The target is a DUF4287 domain-containing protein from Chloroflexota, represented by a sequence that may cover only one domain: MSALDQTVQTQLESIQAQLGMSLADVAELVKRTGLTRQGDIRWMLEREYGIKHGDAKMLVSVLFESHQQVAI

The binder is a nanobody (VHH) with this starting sequence: DVQLVESGGGLVQAGGSLGLSCAASGTSFIVYIPGWYRQAPGKQREMVATSTRGGTTNYADSAKGRFTISRDNAKNTVYLQMNSLKPEDTAVYYCNYWLRREGAGPEDYWGQGTQVTVSS

Predicted complex (target, then binder):
Amino acid sequence: MSALDQTVQTQLESIQAQLGMSLADVAELVKRTGLTRQGDIRWMLEREYGIKHGDAKMLVSVLFESHQQVAI
Amino acid sequence: DVQLVESGGGLVQAGGSLGLSCAASGTSFIVYIPGWYRQAPGKQREMVATSTRGGTTNYADSAKGRFTISRDNAKNTVYLQMNSLKPEDTAVYYCNYWLRREGAGPEDYWGQGTQVTVSS
């Protein structure tokens, strides 16, 4: 993890506190919505949970990276 | 402590309509995803429809265009309007709430189920 990744981790912790959900909870939420496109997921998070655009964008990016099967 | 109260099942002729409802009651819980599942004899339970609290819906292919999920967030109640019913819709219908109680992580809560029978 680089120093830039530490900045991302701090932002993710802030988002989780705003949502009242862990990243695992958010991943499960997204799975249950049936939404598969990042844009649709970001829009749902922004509209329904009030997450600002930049935070939703970063959250969804992280969720999709953790679901890429290669190194994880 | 969370309790689910289902209503609305019954017998209906093919082509008919039926409405289901399910209210979650209790204290100190947060609902994330209410939904409806069904299980026909000899088959596995399958998702029929789910909704987020903000109205993002997910439907099984068999339900699209005929069934409508809706919710009343203030009453923690989810509804399923079923139109153009077919005999193959015959099943026990279960409401499901994916919710979190105080001090716990999210988990699934299930109703007891209500029989829907569609005659030809």

The site comprises mostly helical target residues from L19 to L35 and from W43 to Y49. Initially, the binder's CDR1 lies against target M21, L29 and R32, while CDR2 meets target R32, T33, L35, R47 and E48. CDR3 packs along the helix bearing target D25 and forms a salt bridge with R32. Numbering is sequential along each chain. None of these binders has been made or assayed, so all structures and outcomes are computed rather than measured.

Following T50Y in CDR2, the complex with the target is predicted to be far less stable. Binder T50 hydrogen-bonds to the backbone of target R32, whereas the tyrosine variant cannot be placed reliably on the target. A plausible inference is that the ring is too large for a position so close to the target's main chain.

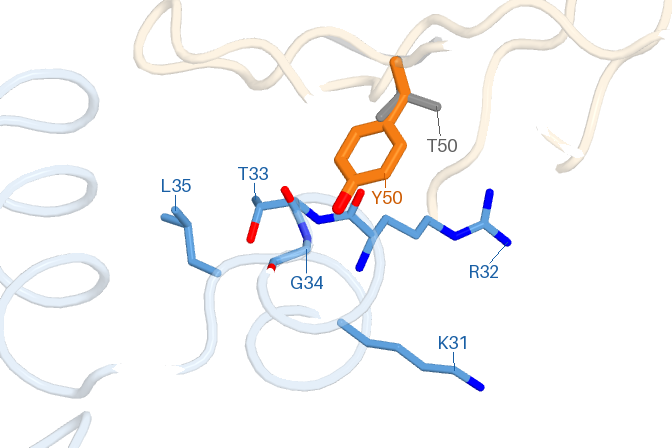
T50Y, laid onto the earlier design's pose, with the old side chain gray, the new one orange, and target K31, R32, T33, G34 and L35 blue. Here and below, any dashes link polar atoms that lie close in one sampled model; the text goes by what most predictions agree on, which may be fewer bonds.

Scoring N58E, also in CDR2, suggests far poorer binding to the target. Binder N58 rests against target T33, but no dependable binding arrangement emerges with glutamate. The longer, charged side chain may be hard to accommodate where a neutral amide fits.

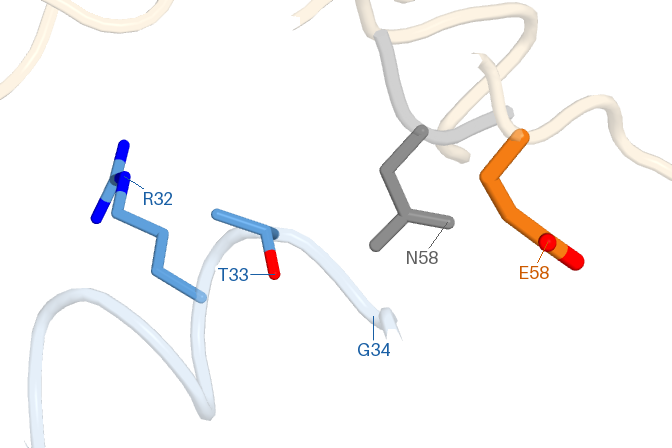
Binder N58E beside target R32, T33 and G34.

It seems that the CDR3 variant R100K/D108N binds the target less strongly, as modelled, than the starting design. Both arginine and lysine at binder position 100 only graze target G20. At binder position 108, the salt bridge to target R32 becomes a hydrogen bond. Losing that charge pair is the likelier cause, although the trial does not separate the substitutions.

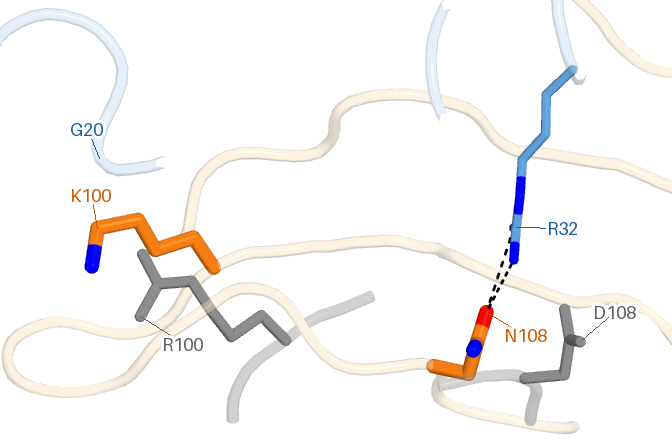
Binder R100K/D108N with target G20 and R32.

In this model, G55I in CDR2 appears to leave the binder better at binding the target. The glycine scarcely reaches target E48, whereas the isoleucine hydrogen-bonds to it through its own backbone. Binder Y32 gains a backbone hydrogen bond to target Y49, and binder T52 gains packing against target M44 and Y49. Replacing a flexible glycine may settle the loop against the helix. G55I is carried forward.

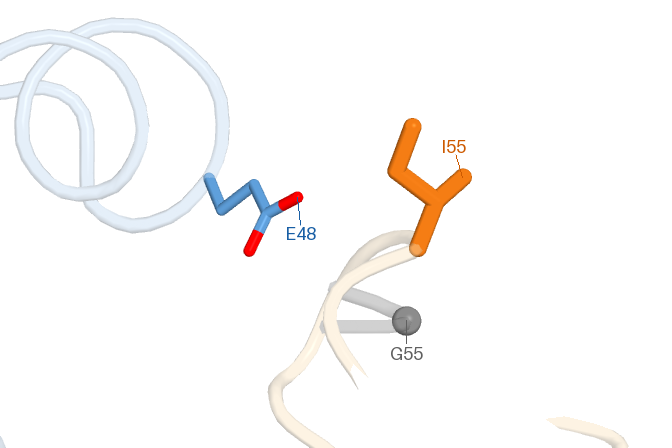
Binder G55I beside target E48.

The binder is next modified through P34A/W98F, and its predicted affinity for the target rises. Binder position 34, in CDR1, makes no lasting target contact as either residue. In CDR3, W98 spans target M21, D25, E28, L29 and R32, of which phenylalanine keeps D25 and R32. Binder Y32 gains packing against target Y49, and binder I33 and T56 against target T33, while binder T52 leaves target M44. The neighbouring loops may seat better, but neither substitution can be credited alone. Both are carried forward.

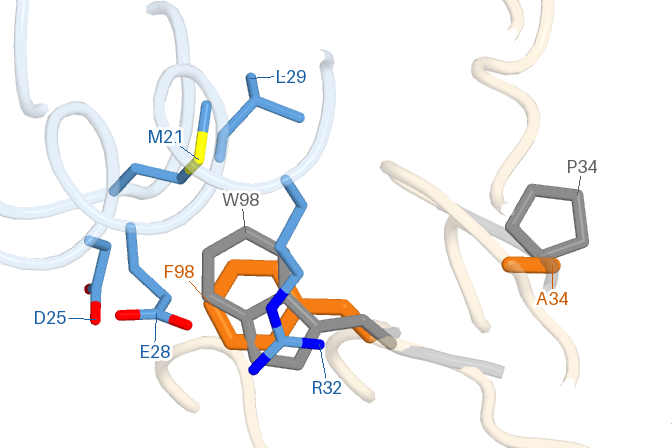
Binder P34A/W98F with target M21, D25, E28, L29 and R32.

Following T52R in CDR2, the modelled complex is far less stable than that of the best design so far. Binder T52 hydrogen-bonds to target E48, and the arginine variant has no trustworthy placement. Although arginine could in principle pair with that glutamate, there is probably too little room for it.

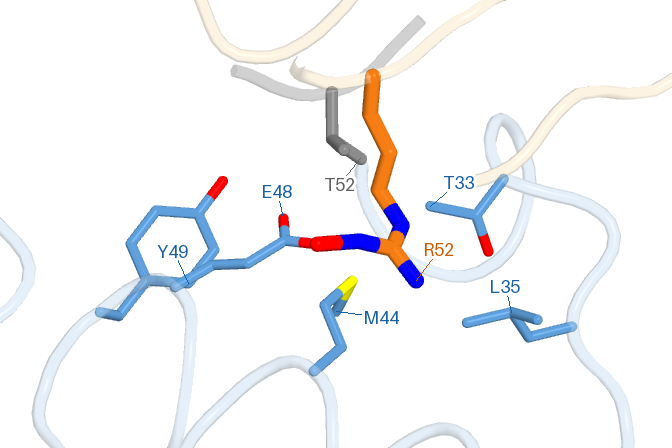
Binder T52R among target T33, L35, M44, E48 and Y49.

Scoring T52F suggests far poorer binding to the target. The ring trades the hydrogen bond to target E48 for packing against target L29, R32, T33 and Y49. Despite new contacts from binder G54 and T56, binder T50 loses its bond to the target R32 backbone, and binder I33 and T56 leave target T33. Taken with T52R, this implies that bulk here displaces neighbouring interactions.

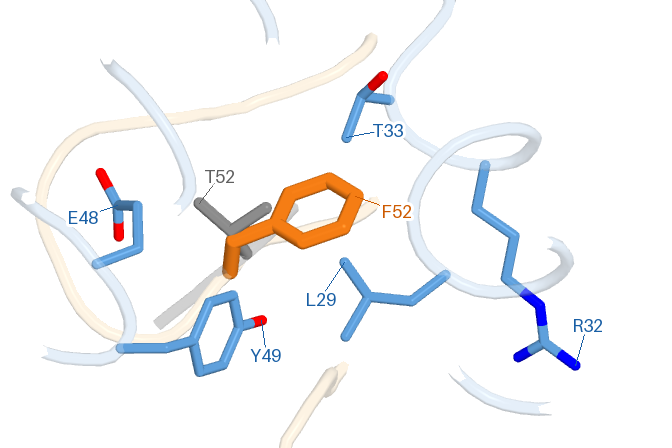
Binder T52F among target L29, R32, T33, E48 and Y49.

It seems from the prediction that the F98Y variant binds about as strongly as the best design so far. The ring stays against target R32 and exchanges target D25 for E28, while binder T56 loses contact with target T33. The added hydroxyl apparently brings no net benefit, and binder F98 is retained.

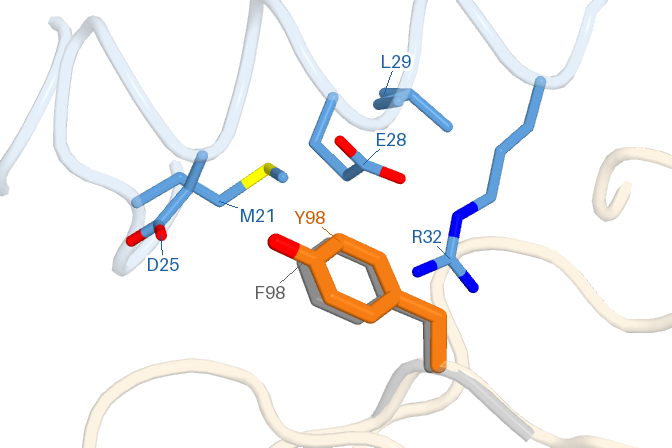
Binder F98Y with target M21, D25, E28, L29 and R32.

In this model, Y32H in CDR1 appears to leave the binder far worse at binding the target. Binder Y32 packs against target M21 and Y49, hydrogen-bonds to the target L19 backbone, and bonds to Y49 through its own backbone. Histidine keeps the packing and a hydrogen bond to Y49 but loses L19, probably because it is too short. Binder I33 and T56 also lose target T33, while binder F98 gains target E28.

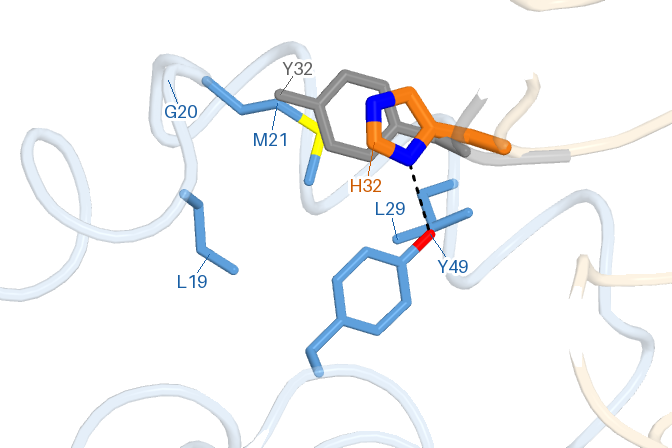
Binder Y32H with target L19, G20, M21, L29 and Y49.

When the binder is modified through T50D, its computed affinity falls sharply. Threonine's hydrogen bond to the target R32 backbone gives way to a complex too uncertain to interpret. Aspartate is similar in size but normally cannot donate a side-chain hydrogen bond. Together with T50Y, this suggests that the position needs both compactness and a neutral donor.

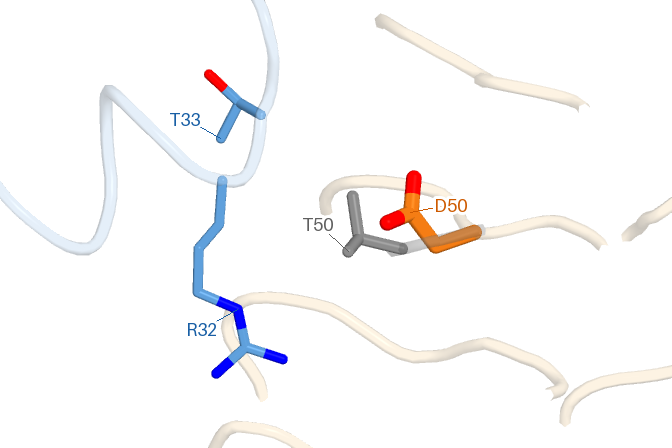
Binder T50D beside target R32 and T33.

Following I55V, the complex is expected to be about equally stable. Valine preserves the backbone hydrogen bond to target E48 and adds packing against target W43. Both residues are β-branched and may support the loop similarly. The best design so far keeps I55.

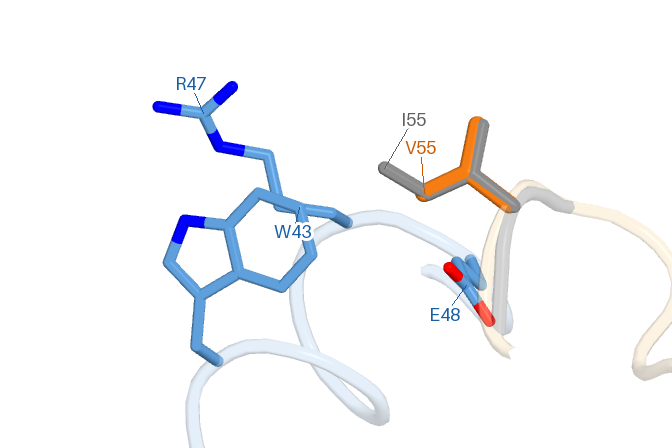
Binder I55V with target W43, R47 and E48.

Scoring Y32P suggests far poorer binding to the target. Proline touches target L29 but gives up the tyrosine's hydrogen bonds to target L19 and Y49 and its packing against M21 and Y49. Binder F98 gains target E28, which does not compensate. Proline lacks the aromatic ring, hydroxyl and backbone amide hydrogen, any of which may matter.

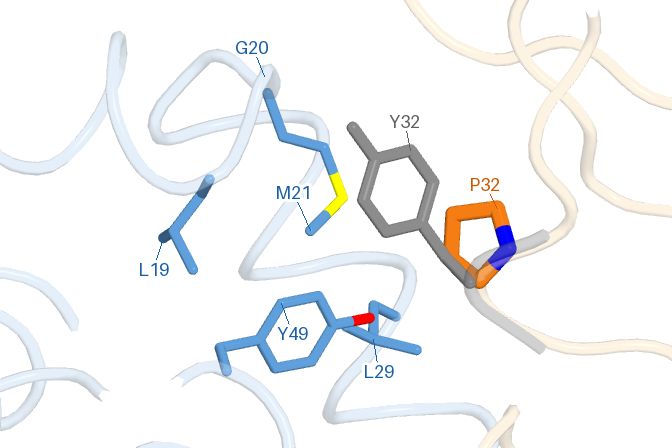
Binder Y32P with target L19, G20, M21, L29 and Y49.

It seems that the CDR2 variant G54Y binds the target more strongly, as computed, than the best design so far. Glycine only brushes target E48, whereas tyrosine packs against it and hydrogen-bonds to it through the binder backbone. Binder T52 gains packing against E48, binder R53 gains a backbone bond to it, and binder I55 reaches target M44, although binder T56 loses its bonds to E48. The loop appears to regroup more favourably around this glutamate. G54Y is carried forward.

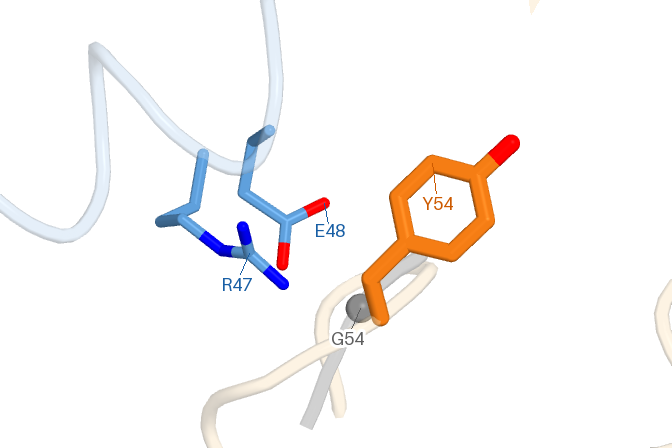
Binder G54Y beside target R47 and E48.

In this model, Y54K/I55Y appears to leave the binder worse at binding the target. Lysine makes the same kinds of contact with target E48 as binder Y54. Tyrosine at binder position 55 keeps the backbone bond to E48 and packing against target R47, but loses isoleucine's packing against target M44 and E48. That loss may explain the decline, though the lysine could also contribute.

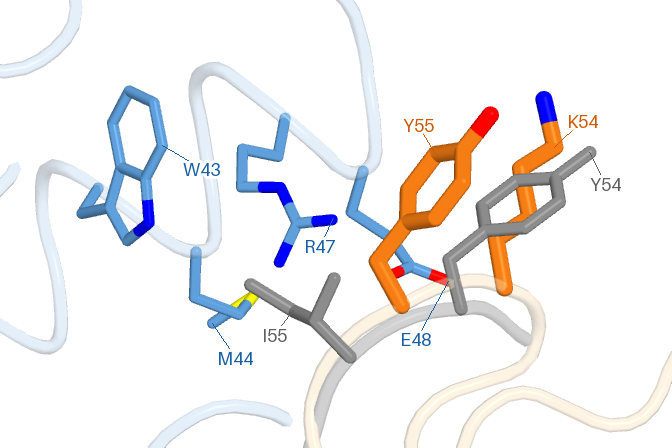
Binder Y54K/I55Y with target W43, M44, R47 and E48.

With the binder modified through Y32R, its predicted affinity falls steeply. In the best design so far, Y32 hydrogen-bonds to the backbones of target L19 and G20 and packs against target M21 and Y49. Arginine keeps only M21 and adds target L29. Among other shifts, binder T50 moves its hydrogen bond from the backbone of target R32 to that of T33, and binder I33 and I55 lose packing. A flexible, charged chain seems unable to replace the tyrosine's fit.

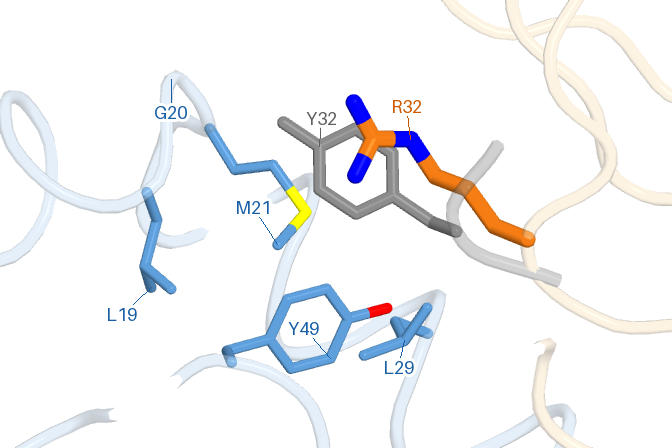
Binder Y32R with target L19, G20, M21, L29 and Y49.

Following Y32F/Y54F, the complex is predicted to be less stable. Each substitution removes a hydroxyl. Binder F54 keeps the contacts with target E48. Binder F32 still packs against target M21 and Y49 and makes a backbone bond to Y49, but the bonds to target L19 and G20 disappear. This points to the hydroxyl of binder Y32, although the paired change does not isolate it. Both tyrosines are retained.

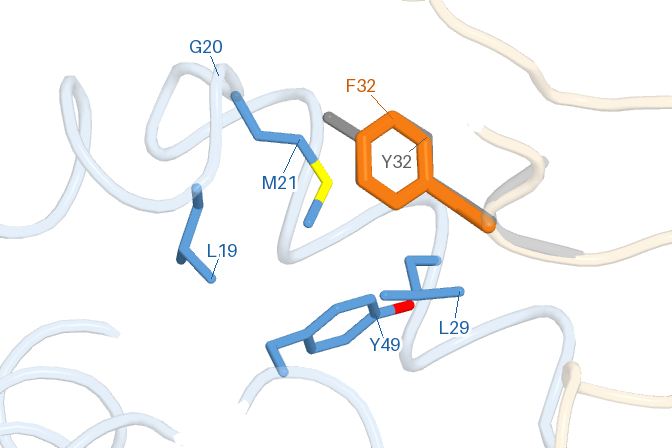
Binder Y32F with target L19, G20, M21, L29 and Y49.

The best design overall carries P34A/G54Y/G55I/W98F. It is predicted to bind far better than the starting design, and its interface is modelled with confidence. Its sequence is: DVQLVESGGGLVQAGGSLGLSCAASGTSFIVYIAGWYRQAPGKQREMVATSTRYITTNYADSAKGRFTISRDNAKNTVYLQMNSLKPEDTAVYYCNYFLRREGAGPEDYWGQGTQVTVSS

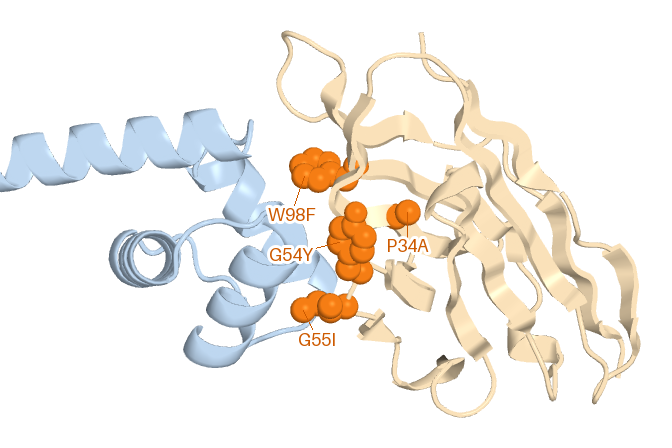
The whole final complex, with the target pale blue, the binder pale orange, and the side chains of P34A/G54Y/G55I/W98F as orange spheres.

Against this target, the predictions favor a binder that engages target R32, target E48 and the backbone at target L19 and G20. Tyrosine suits binder position 32, with a ring to pack against target M21 and Y49 and a hydroxyl to reach that backbone. Around target R32, the preferred arrangement has small, neutral, polar residues, binder T50 and N58, bonding to the backbone, acidic D108 pairing with the charge, and phenylalanine or tyrosine at binder position 98 packing alongside. Around target E48, it has a compact threonine at binder position 52, tyrosine rather than glycine at 54, and isoleucine or valine at 55, with the CDR2 backbone supplying much of the hydrogen bonding.

The predictions disfavor bulky residues at binder positions 50 and 52, acidic residues at 50 and 58, and replacement of binder Y32. Less certainly, because the evidence comes from paired substitutions, they also argue against neutralizing binder D108 or placing an aromatic ring at binder position 55.